Design review: a 93-residue minibinder against a bacterial CENP-V/GFA domain-containing protein

The target is a CENP-V/GFA domain-containing protein from Bacteria, and the sequence used may be one domain of it. The structures and binding outcomes described here are all computed, none has been measured, and any of them could be wrong.

Target sequence: MVASISGSIQGDECIESYFFCQHCGVYTVEVYWDMFSGDEKASVHGPVSKAEGDAQVELIGQCSRPWDKKCRCPAHLSYFGESLD

Starting binder sequence: GRFSIDEEEFVRRFERYFSSLNSNDESLKEIVRENKPLIIRIFYSVLREGGTGSAEVVEEAIERVIEAVAPTVSSLEIIKLRRFLRKMAKEVL

The predicted pose of the binder on its target:
């Protein structure tokens, strides 16, 4: 796992984790939802190009508390946009 | 509970929500704008068929929309679209 960021969206926790495959030269992104109802859902997305994934990892790296779903720093707001609580 | 919102009301609420977005994410806005008739049609049909706006039916509607849009967008755009649809459903329903 290269980077991970957590956000609260309408009471649900969303965790998006970036994985880089050095052999393949691409990222995959694991999206985990912990819903207020108690339900959990996970999905895997990819391929994400090295350039696109690097940009997201760099943005996440601007946050000192990426694991904090309540963080509203500029990086969190840029990453999650209007979705962020 | 029975699903009581007709299609015209769903469209009105969807459009009100979408127009209220203040996000700088123009790529997400463009994806939603370009696929709006498809998104609305699929989402509403799943809600009506399910007979309720429950979390389970909403999740099915989201997955059906994602499947329909996926061939024309990137993986990061799908992630963003999923977040949009979840929040839209909670605001509109």
């Amino acid at each position: 796992m290269v980077a991970s960021i957590s956000g609260s969206i309408q009471g649900d926790e969303c965790i998006e984790s970036y994985f880089f495959c050095q052999h393949c030269g691409v990222y995959t992104v694991e999206v985990y939802w912990d819903m207020f109802s108690g339900d959990e859902k996970a999905s895997v997305h990819g391929p994400v190009s090295k350039a696109e994934g690097d940009a997201q990892v760099e943005l996440i790296g601007q946050c000192s508390r990426p694991w904090d779903k309540k963080c509203r720093c500029p990086a969190h707001l840029s990453y999650f946009g209007e979705s962020l609580d | 509970g029975r699903f009581s919102i007709d299609e015209e009301e769903f469209v009105r609420r969807f459009e009100r929500y979408f127009s209220s977005l203040n996000s700088n994410d123009e790529s997400l806005k463009e994806i939603v704008r370009e696929n709006k008739p498809l998104i609305i049609r699929i989402f509403y049909s799943v809600l009506r068929e399910g007979g309720t706006g429950s979390a389970e039916v909403v999740e099915e509607a989201i997955e059906r929309v994602i499947e329909a849009v996926a061939p024309t967008v990137s993986s990061l755009e799908i992630i963003k679209l999923r977040r949009f649809l979840r929040k839209m459903a909670k605001e509109v329903l």

The starting design sits on the target mainly through its fourth helix, with help from helix 3 and a loop. At the center of helix 4, the binder's I79 lies against the target's V29, V31 and H45. Near it, L76 rests on V48, E52 and Q56, while S75 contacts H45 and G46 and hydrogen-bonds to the backbone of G46. Further along, R83 pairs with E16, reaches the backbone of Y79 and touches I9, W33 and F80. R86 lies on W33, and K87, K90 and E91 work around Q10, D12, E82 and S83. From helix 3, E59 touches M35 and K41. In the loop, L21, N22 and S23 meet E82. The surface is therefore mixed: a nonpolar patch, exposed aromatics and several acidic residues.

Trial 1 makes two edits on helix 4. If the binder takes on R86I + K90Y, its engagement with the target will likely be preserved, so the best design so far is still the starting one. R86 lay flat against the target's W33; I86 touches W33, M35 and F36. K90 formed a salt bridge with D12 and a hydrogen bond to the backbone of Q10; Y90 keeps a hydrogen bond to D12 and touches Q10 and F36. The new nonpolar and aromatic contacts probably offset the lost charge pairing.

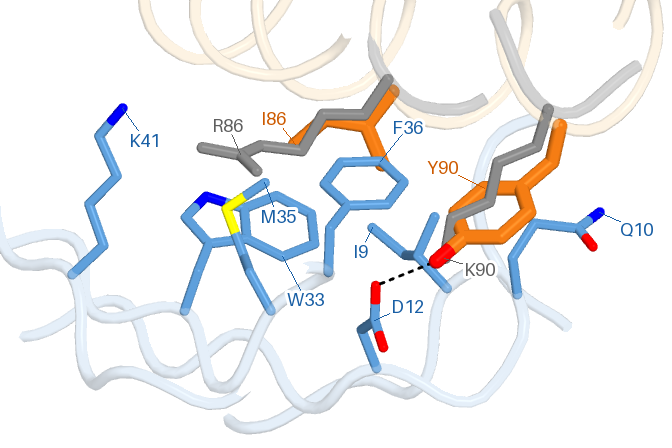
Close-up of R86I and K90Y, with the old side chains gray, the new ones orange and target residues such as Q10, D12, W33 and M35 blue. Dashes in these pictures mark polar contacts in a single prediction; the discussion ignores those that don't recur across predictions.

Trial 2 edits helix 4 at its center and further along. After I79R + K87Q, the binder will show a large loss in affinity relative to the best design so far, by prediction, and neither edit is kept. I79 sat against V29, V31 and H45, while K87 touched Q10 and S83 and hydrogen-bonded to the backbone of E82. With both edits the model no longer settles on a clear placement, so there are no new contacts to read. A charged arginine is probably a poor match for two valines, though the pair of edits leaves K87Q's share unknown.

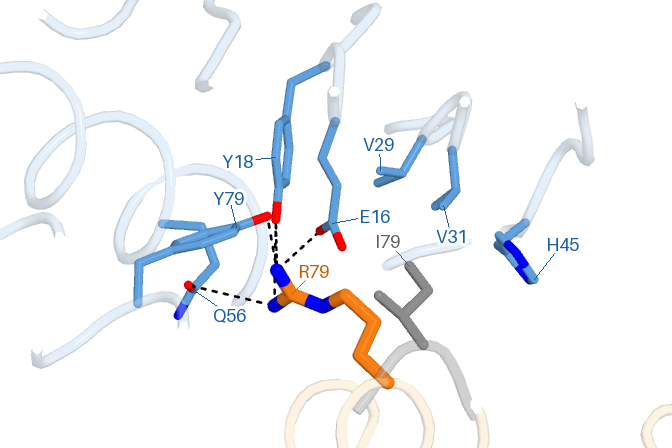
Close-up of I79R beside the target's V29, V31 and H45.

Trial 3 changes two neighbors on helix 4. Tried L76F + I78V; binding to the target drops sharply, per model, and the best design so far is unchanged. L76 rested on V48, E52 and Q56, whereas I78 only came near H45. Again the binder's placement becomes uncertain. Since I78 had so little contact to lose, the bulkier ring at 76 is the likelier cause, but the two edits were not tried apart.

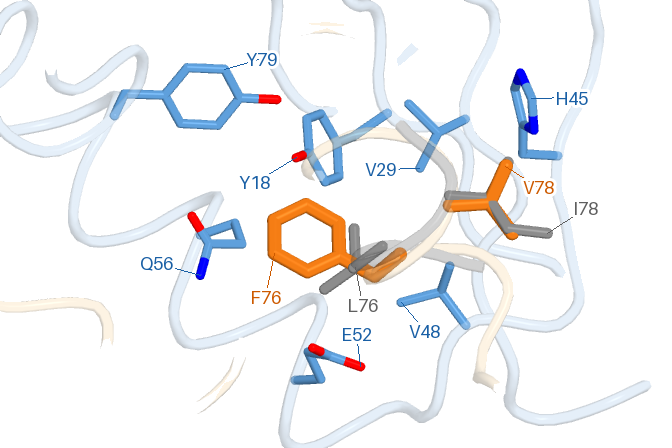
Close-up of L76F and I78V near the target's H45, V48, E52 and Q56.

Trial 4 stays on helix 4. With R82Q + E91R, this binder grips the target much better, by prediction, and both edits are carried forward. R82 had only loose proximity to W33, S43 and H45; Q82 forms a hydrogen bond to W33. E91 already hydrogen-bonded to Q10, and R91 keeps that bond while also lying against Q10. Elsewhere, R83 adds packing on E16 and K87 reaches I9, while E59 lets go of M35. The new polar contact at W33 may account for part of the gain, but the contacts do not show how the credit divides.

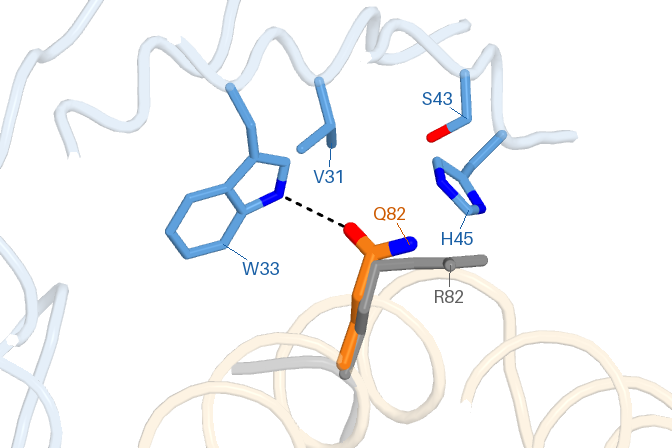
Close-up of R82Q near the target's V31, W33, S43 and H45.

Trial 5 pairs an edit on helix 3 with one on helix 4. If the binder takes on E59M + R86Y, its engagement with the target will likely be enhanced, and this version becomes the best design so far. E59 touched only K41 by this stage; M59 covers W33, M35 and K41. R86 lay on W33; Y86 does too, and adds contact with D12 and a hydrogen bond to it. S75 also gains a hydrogen bond to the backbone of P47, while K90 loses its bond to the backbone of Q10. A flexible nonpolar side chain probably suits W33 and M35 better than an acid does, but Y86 may contribute as much.

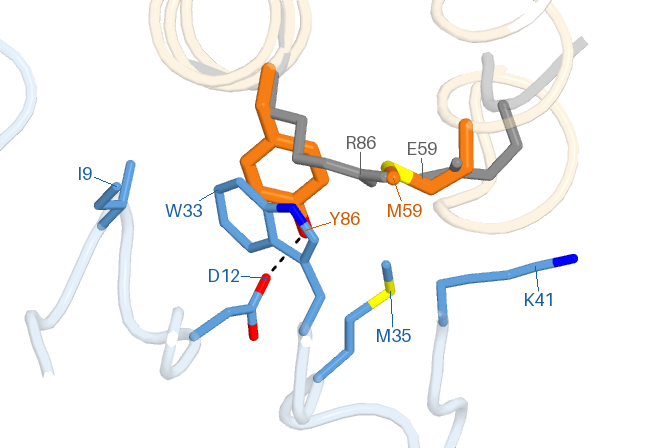
Close-up of E59M and R86Y near the target's D12, W33, M35 and K41.

Trial 6 revisits two positions already edited. After Y86H + R91E, the binder will show predicted parity in affinity with the best design so far, which stays in place. Y86 touched D12 and W33 and hydrogen-bonded to D12; H86 gives up D12, hydrogen-bonds to W33 and lies against W33 and M35. R91 rested on Q10, and E91 hydrogen-bonds to it instead. K90 regains its bond to the backbone of Q10, while M59 loses W33. One set of contacts seems to be traded for another of similar worth.

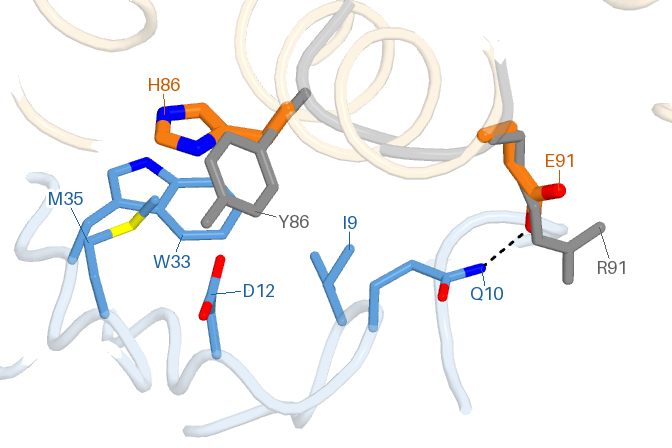
Close-up of Y86H and R91E near the target's Q10, D12, W33 and M35.

Trial 7 edits helix 3 and the center of helix 4. Tried M59G + I79F; binding to the target falls heavily, per model, and neither edit is kept. M59 covered W33, M35 and K41, and glycine has no side chain with which to do so. I79 still sat against V29, V31 and H45. The placement is lost once more. Phenylalanine is nonpolar like isoleucine, so if I79F is to blame, its size is the likely problem; the missing methionine could matter as well.

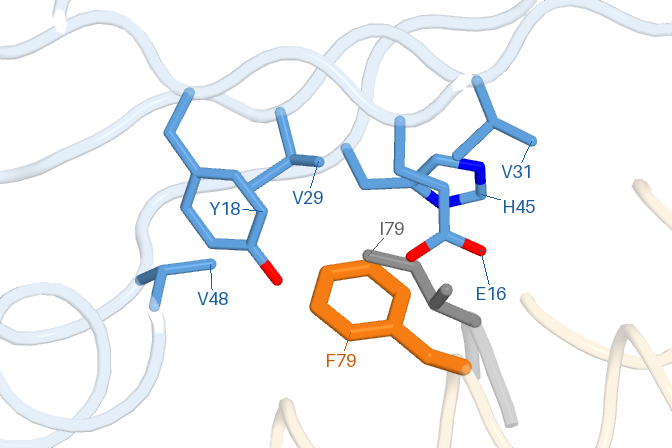
Close-up of I79F near the target's V29, V31, H45 and V48.

Trial 8 edits two helix 4 residues. With I79T + R83Y, this binder is predicted to grip the target far worse, and the best design so far stands. I79 held V29, V31 and H45. R83 paired with E16, hydrogen-bonded to the backbone of Y79 and touched I9 and F80. No clear placement remains to show what T79 or Y83 would do. Threonine is smaller and more polar than isoleucine, and tyrosine cannot replace arginine's positive charge opposite E16, so either edit could plausibly do harm.

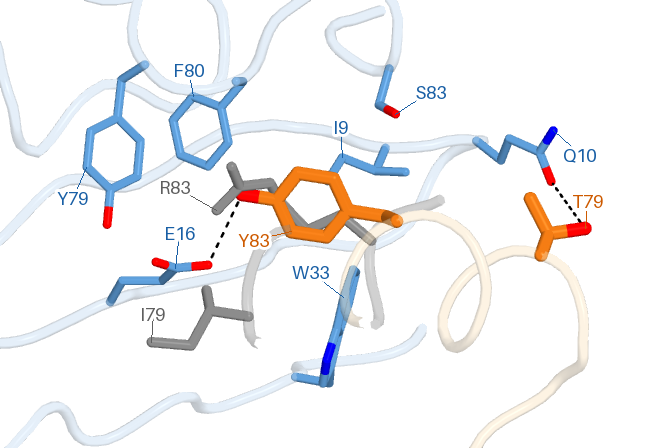
Close-up of I79T and R83Y near the target's I9, E16, Y79 and F80.

Trial 9 makes two edits on helix 3. If the binder takes on E56R + E63D, its engagement with the target will likely be enhanced, and both edits are carried forward. E56 sat loosely near D39, and R56 does the same, though now with the opposite charge. E63 had no lasting contact with the target; D63 forms a salt bridge with K41. That new charge pair is the clearest visible reason for the gain, although R56 may help by removing an acid from beside an acid.

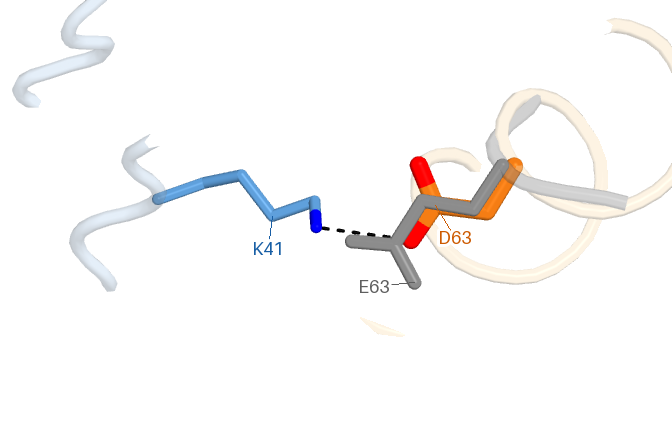
Close-up of E63D and the target's K41.

Trial 10 turns to residues away from the interface, one on helix 2 and one on helix 3. After I31V + I66L, the binder will show parity in affinity with the best design so far, by prediction, so nothing changes. Neither position contacts the target before or after. A55 loses M35 and S75 loses H45, with no predicted cost. Both edits swap one nonpolar side chain for a similar one, which probably leaves the binder's fold much as it was.

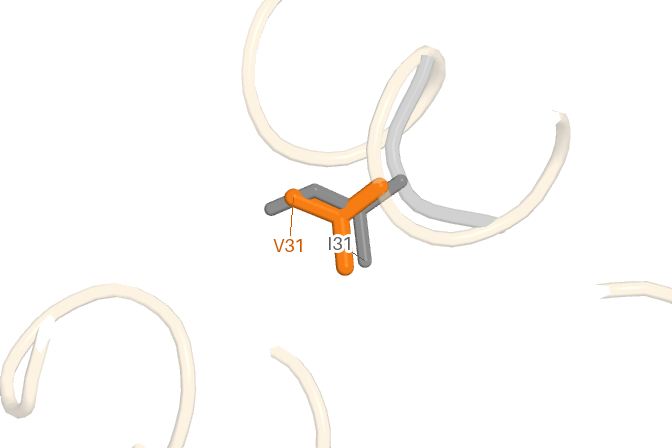
Close-up of I31V, with no target residue close enough to be drawn.

Trial 11 places two lysines on helix 4. Tried I79K + Y86K; binding to the target drops steeply, per model, and neither edit is kept. I79 lay against V29, V31 and H45, and Y86 held D12 by a hydrogen bond while touching W33 and M35. The model finds no dependable placement afterward. A charge facing the valines is a likely problem, but the loss of the tyrosine ring cannot be ruled out.

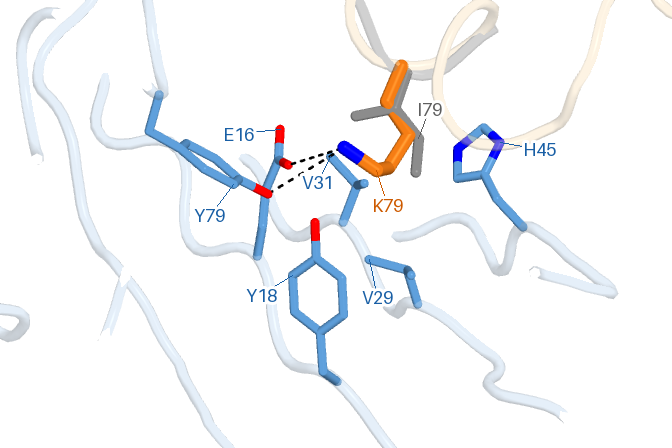
Close-up of I79K near the target's V29, V31 and H45.

Trial 12 edits adjacent residues on helix 3. With I66L + E67A, this binder is predicted to grip the target about the same, so the best design so far holds. Neither side chain touches the target in either version. That distance probably explains the small effect, even though E67A removes a charge.

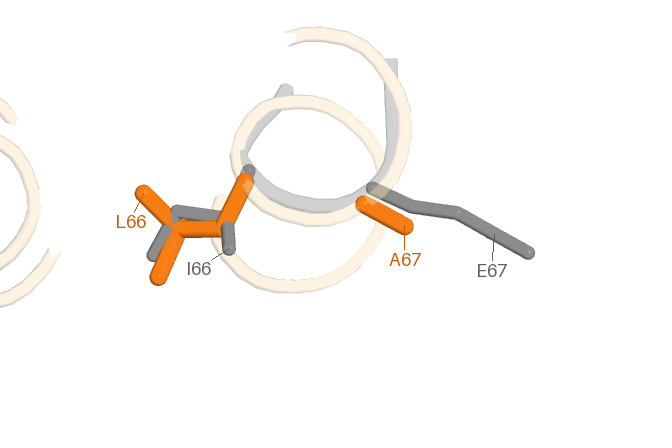
Close-up of I66L and E67A, with no target residue close enough to be drawn.

Trial 13 reverses one helix 3 edit and changes R83 on helix 4. If the binder takes on R56E + R83I, its engagement with the target will likely be badly impaired, and neither edit is kept. E56 puts an acid back near D39. R83 formed a salt bridge with E16 and a hydrogen bond to the backbone of Y79; I83 has neither, though it touches I9, C14, W33 and F80. This time the binder keeps a clear placement, so the lost contacts can be seen directly. Nonpolar packing apparently does not make up for the missing charge and hydrogen bond, though R56E may add to the loss.

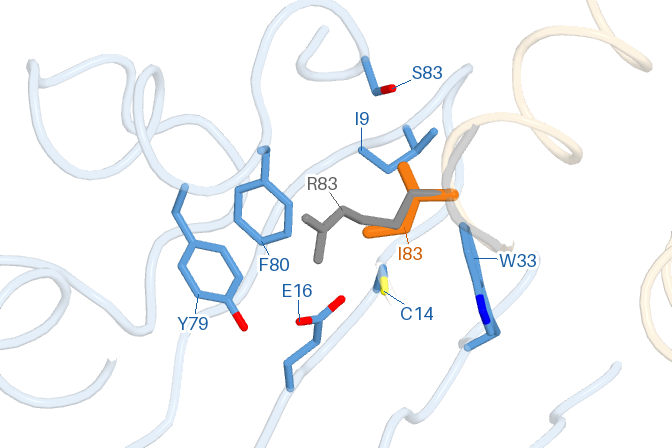
Close-up of R83I near the target's I9, C14, E16, Y79 and F80.

Trial 14 edits helices 1 and 2. After Y17F + G50A, the binder will show predicted parity in affinity with the best design so far, which is unchanged. Neither residue meets the target before or after. The backbones of N22 and S23 gain hydrogen bonds to E82, while K87 loses S83. These small shifts apparently count for little.

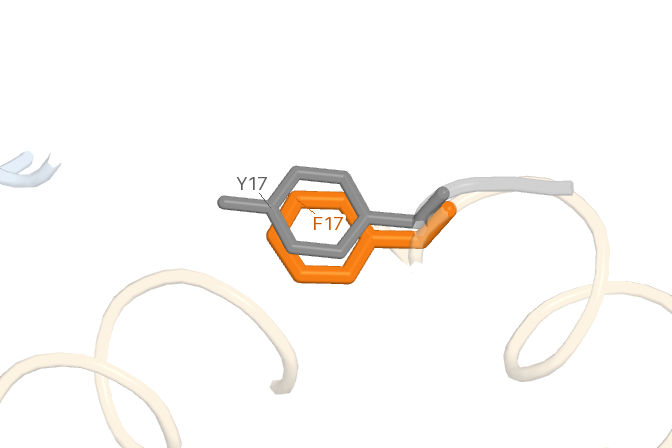
Close-up of Y17F, with no target residue close enough to be drawn.

Trial 15 edits helix 1 and the loop. Tried E15N + N22K; binding to the target holds steady, per model, and neither edit is carried forward. Residue 15 makes no contact in either form. N22 was only loosely near E82; at K22 the backbone hydrogen-bonds to E82, as does that of S23. Those bonds come from the backbone, so they say little for the lysine side chain itself.

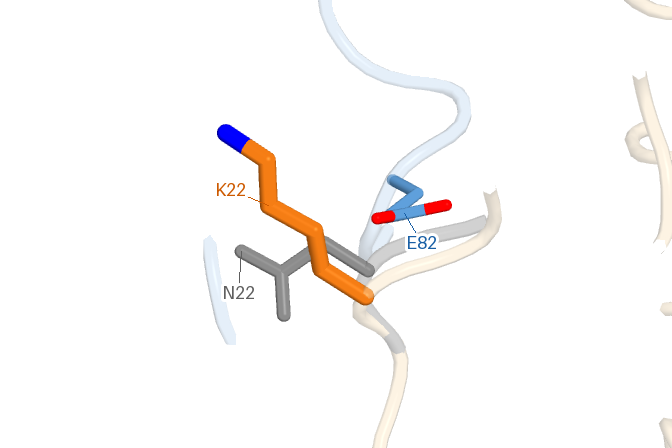
Close-up of N22K and the target's E82.

Trial 16 edits the loop and helix 3. With L21F + I66L, this binder is predicted to grip the target about the same, and the best design so far remains. L21 lay against E82, and F21 does likewise, while residue 66 stays out of contact. A55 loses M35 at no predicted cost. One nonpolar side chain probably serves as well as another at the edge of the interface.

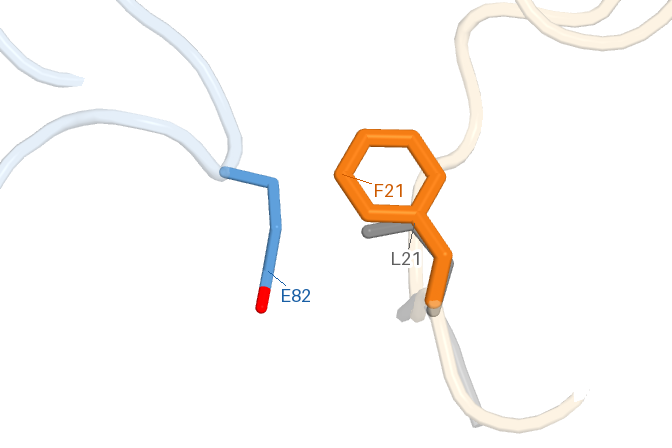
Close-up of L21F and the target's E82.

The overall best is therefore the design from trial 9, which carries E56R, E59M, E63D, R82Q, R86Y and E91R. It is predicted to bind far better than the starting design.

Final binder sequence: GRFSIDEEEFVRRFERYFSSLNSNDESLKEIVRENKPLIIRIFYSVLREGGTGSARVVMEAIDRVIEAVAPTVSSLEIIKLQRFLYKMAKRVL

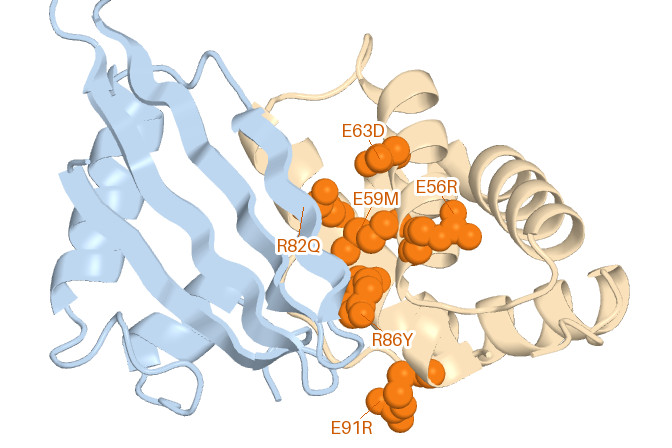
The whole final complex, with the target pale blue, the binder pale orange and the side chains that differ from the start shown as orange spheres.

What the predictions favor for this target is a helix 4 that keeps its nonpolar center and surrounds it with well-matched polar contacts. I79, facing V29, V31 and H45, is the position to leave alone: arginine, phenylalanine, threonine and lysine each came with a large predicted loss, although always beside a second edit. L76, over V48, E52 and Q56, is best kept as leucine, on the thinner evidence of one paired trial. R83 should stay a positive charge opposite E16, within reach of the Y79 backbone; tyrosine and isoleucine both coincided with large losses, again in pairs. Around W33 and M35, the predictions favor methionine at 59 and a side chain at 86 that can lie against W33, where tyrosine and histidine came out level. Glutamine at 82 adds a hydrogen bond to W33. Aspartate at 63 can pair with K41, and arginine at 56 avoids placing an acid near D39. Position 91 looks tolerant, since arginine and glutamate both reach Q10. Edits at 15, 17, 31, 50, 66 and 67, all away from the target, made little predicted difference, so they are poor places to seek tighter binding. The main things to avoid are charge or altered bulk against the valines, and the loss of the positive charge that faces E16.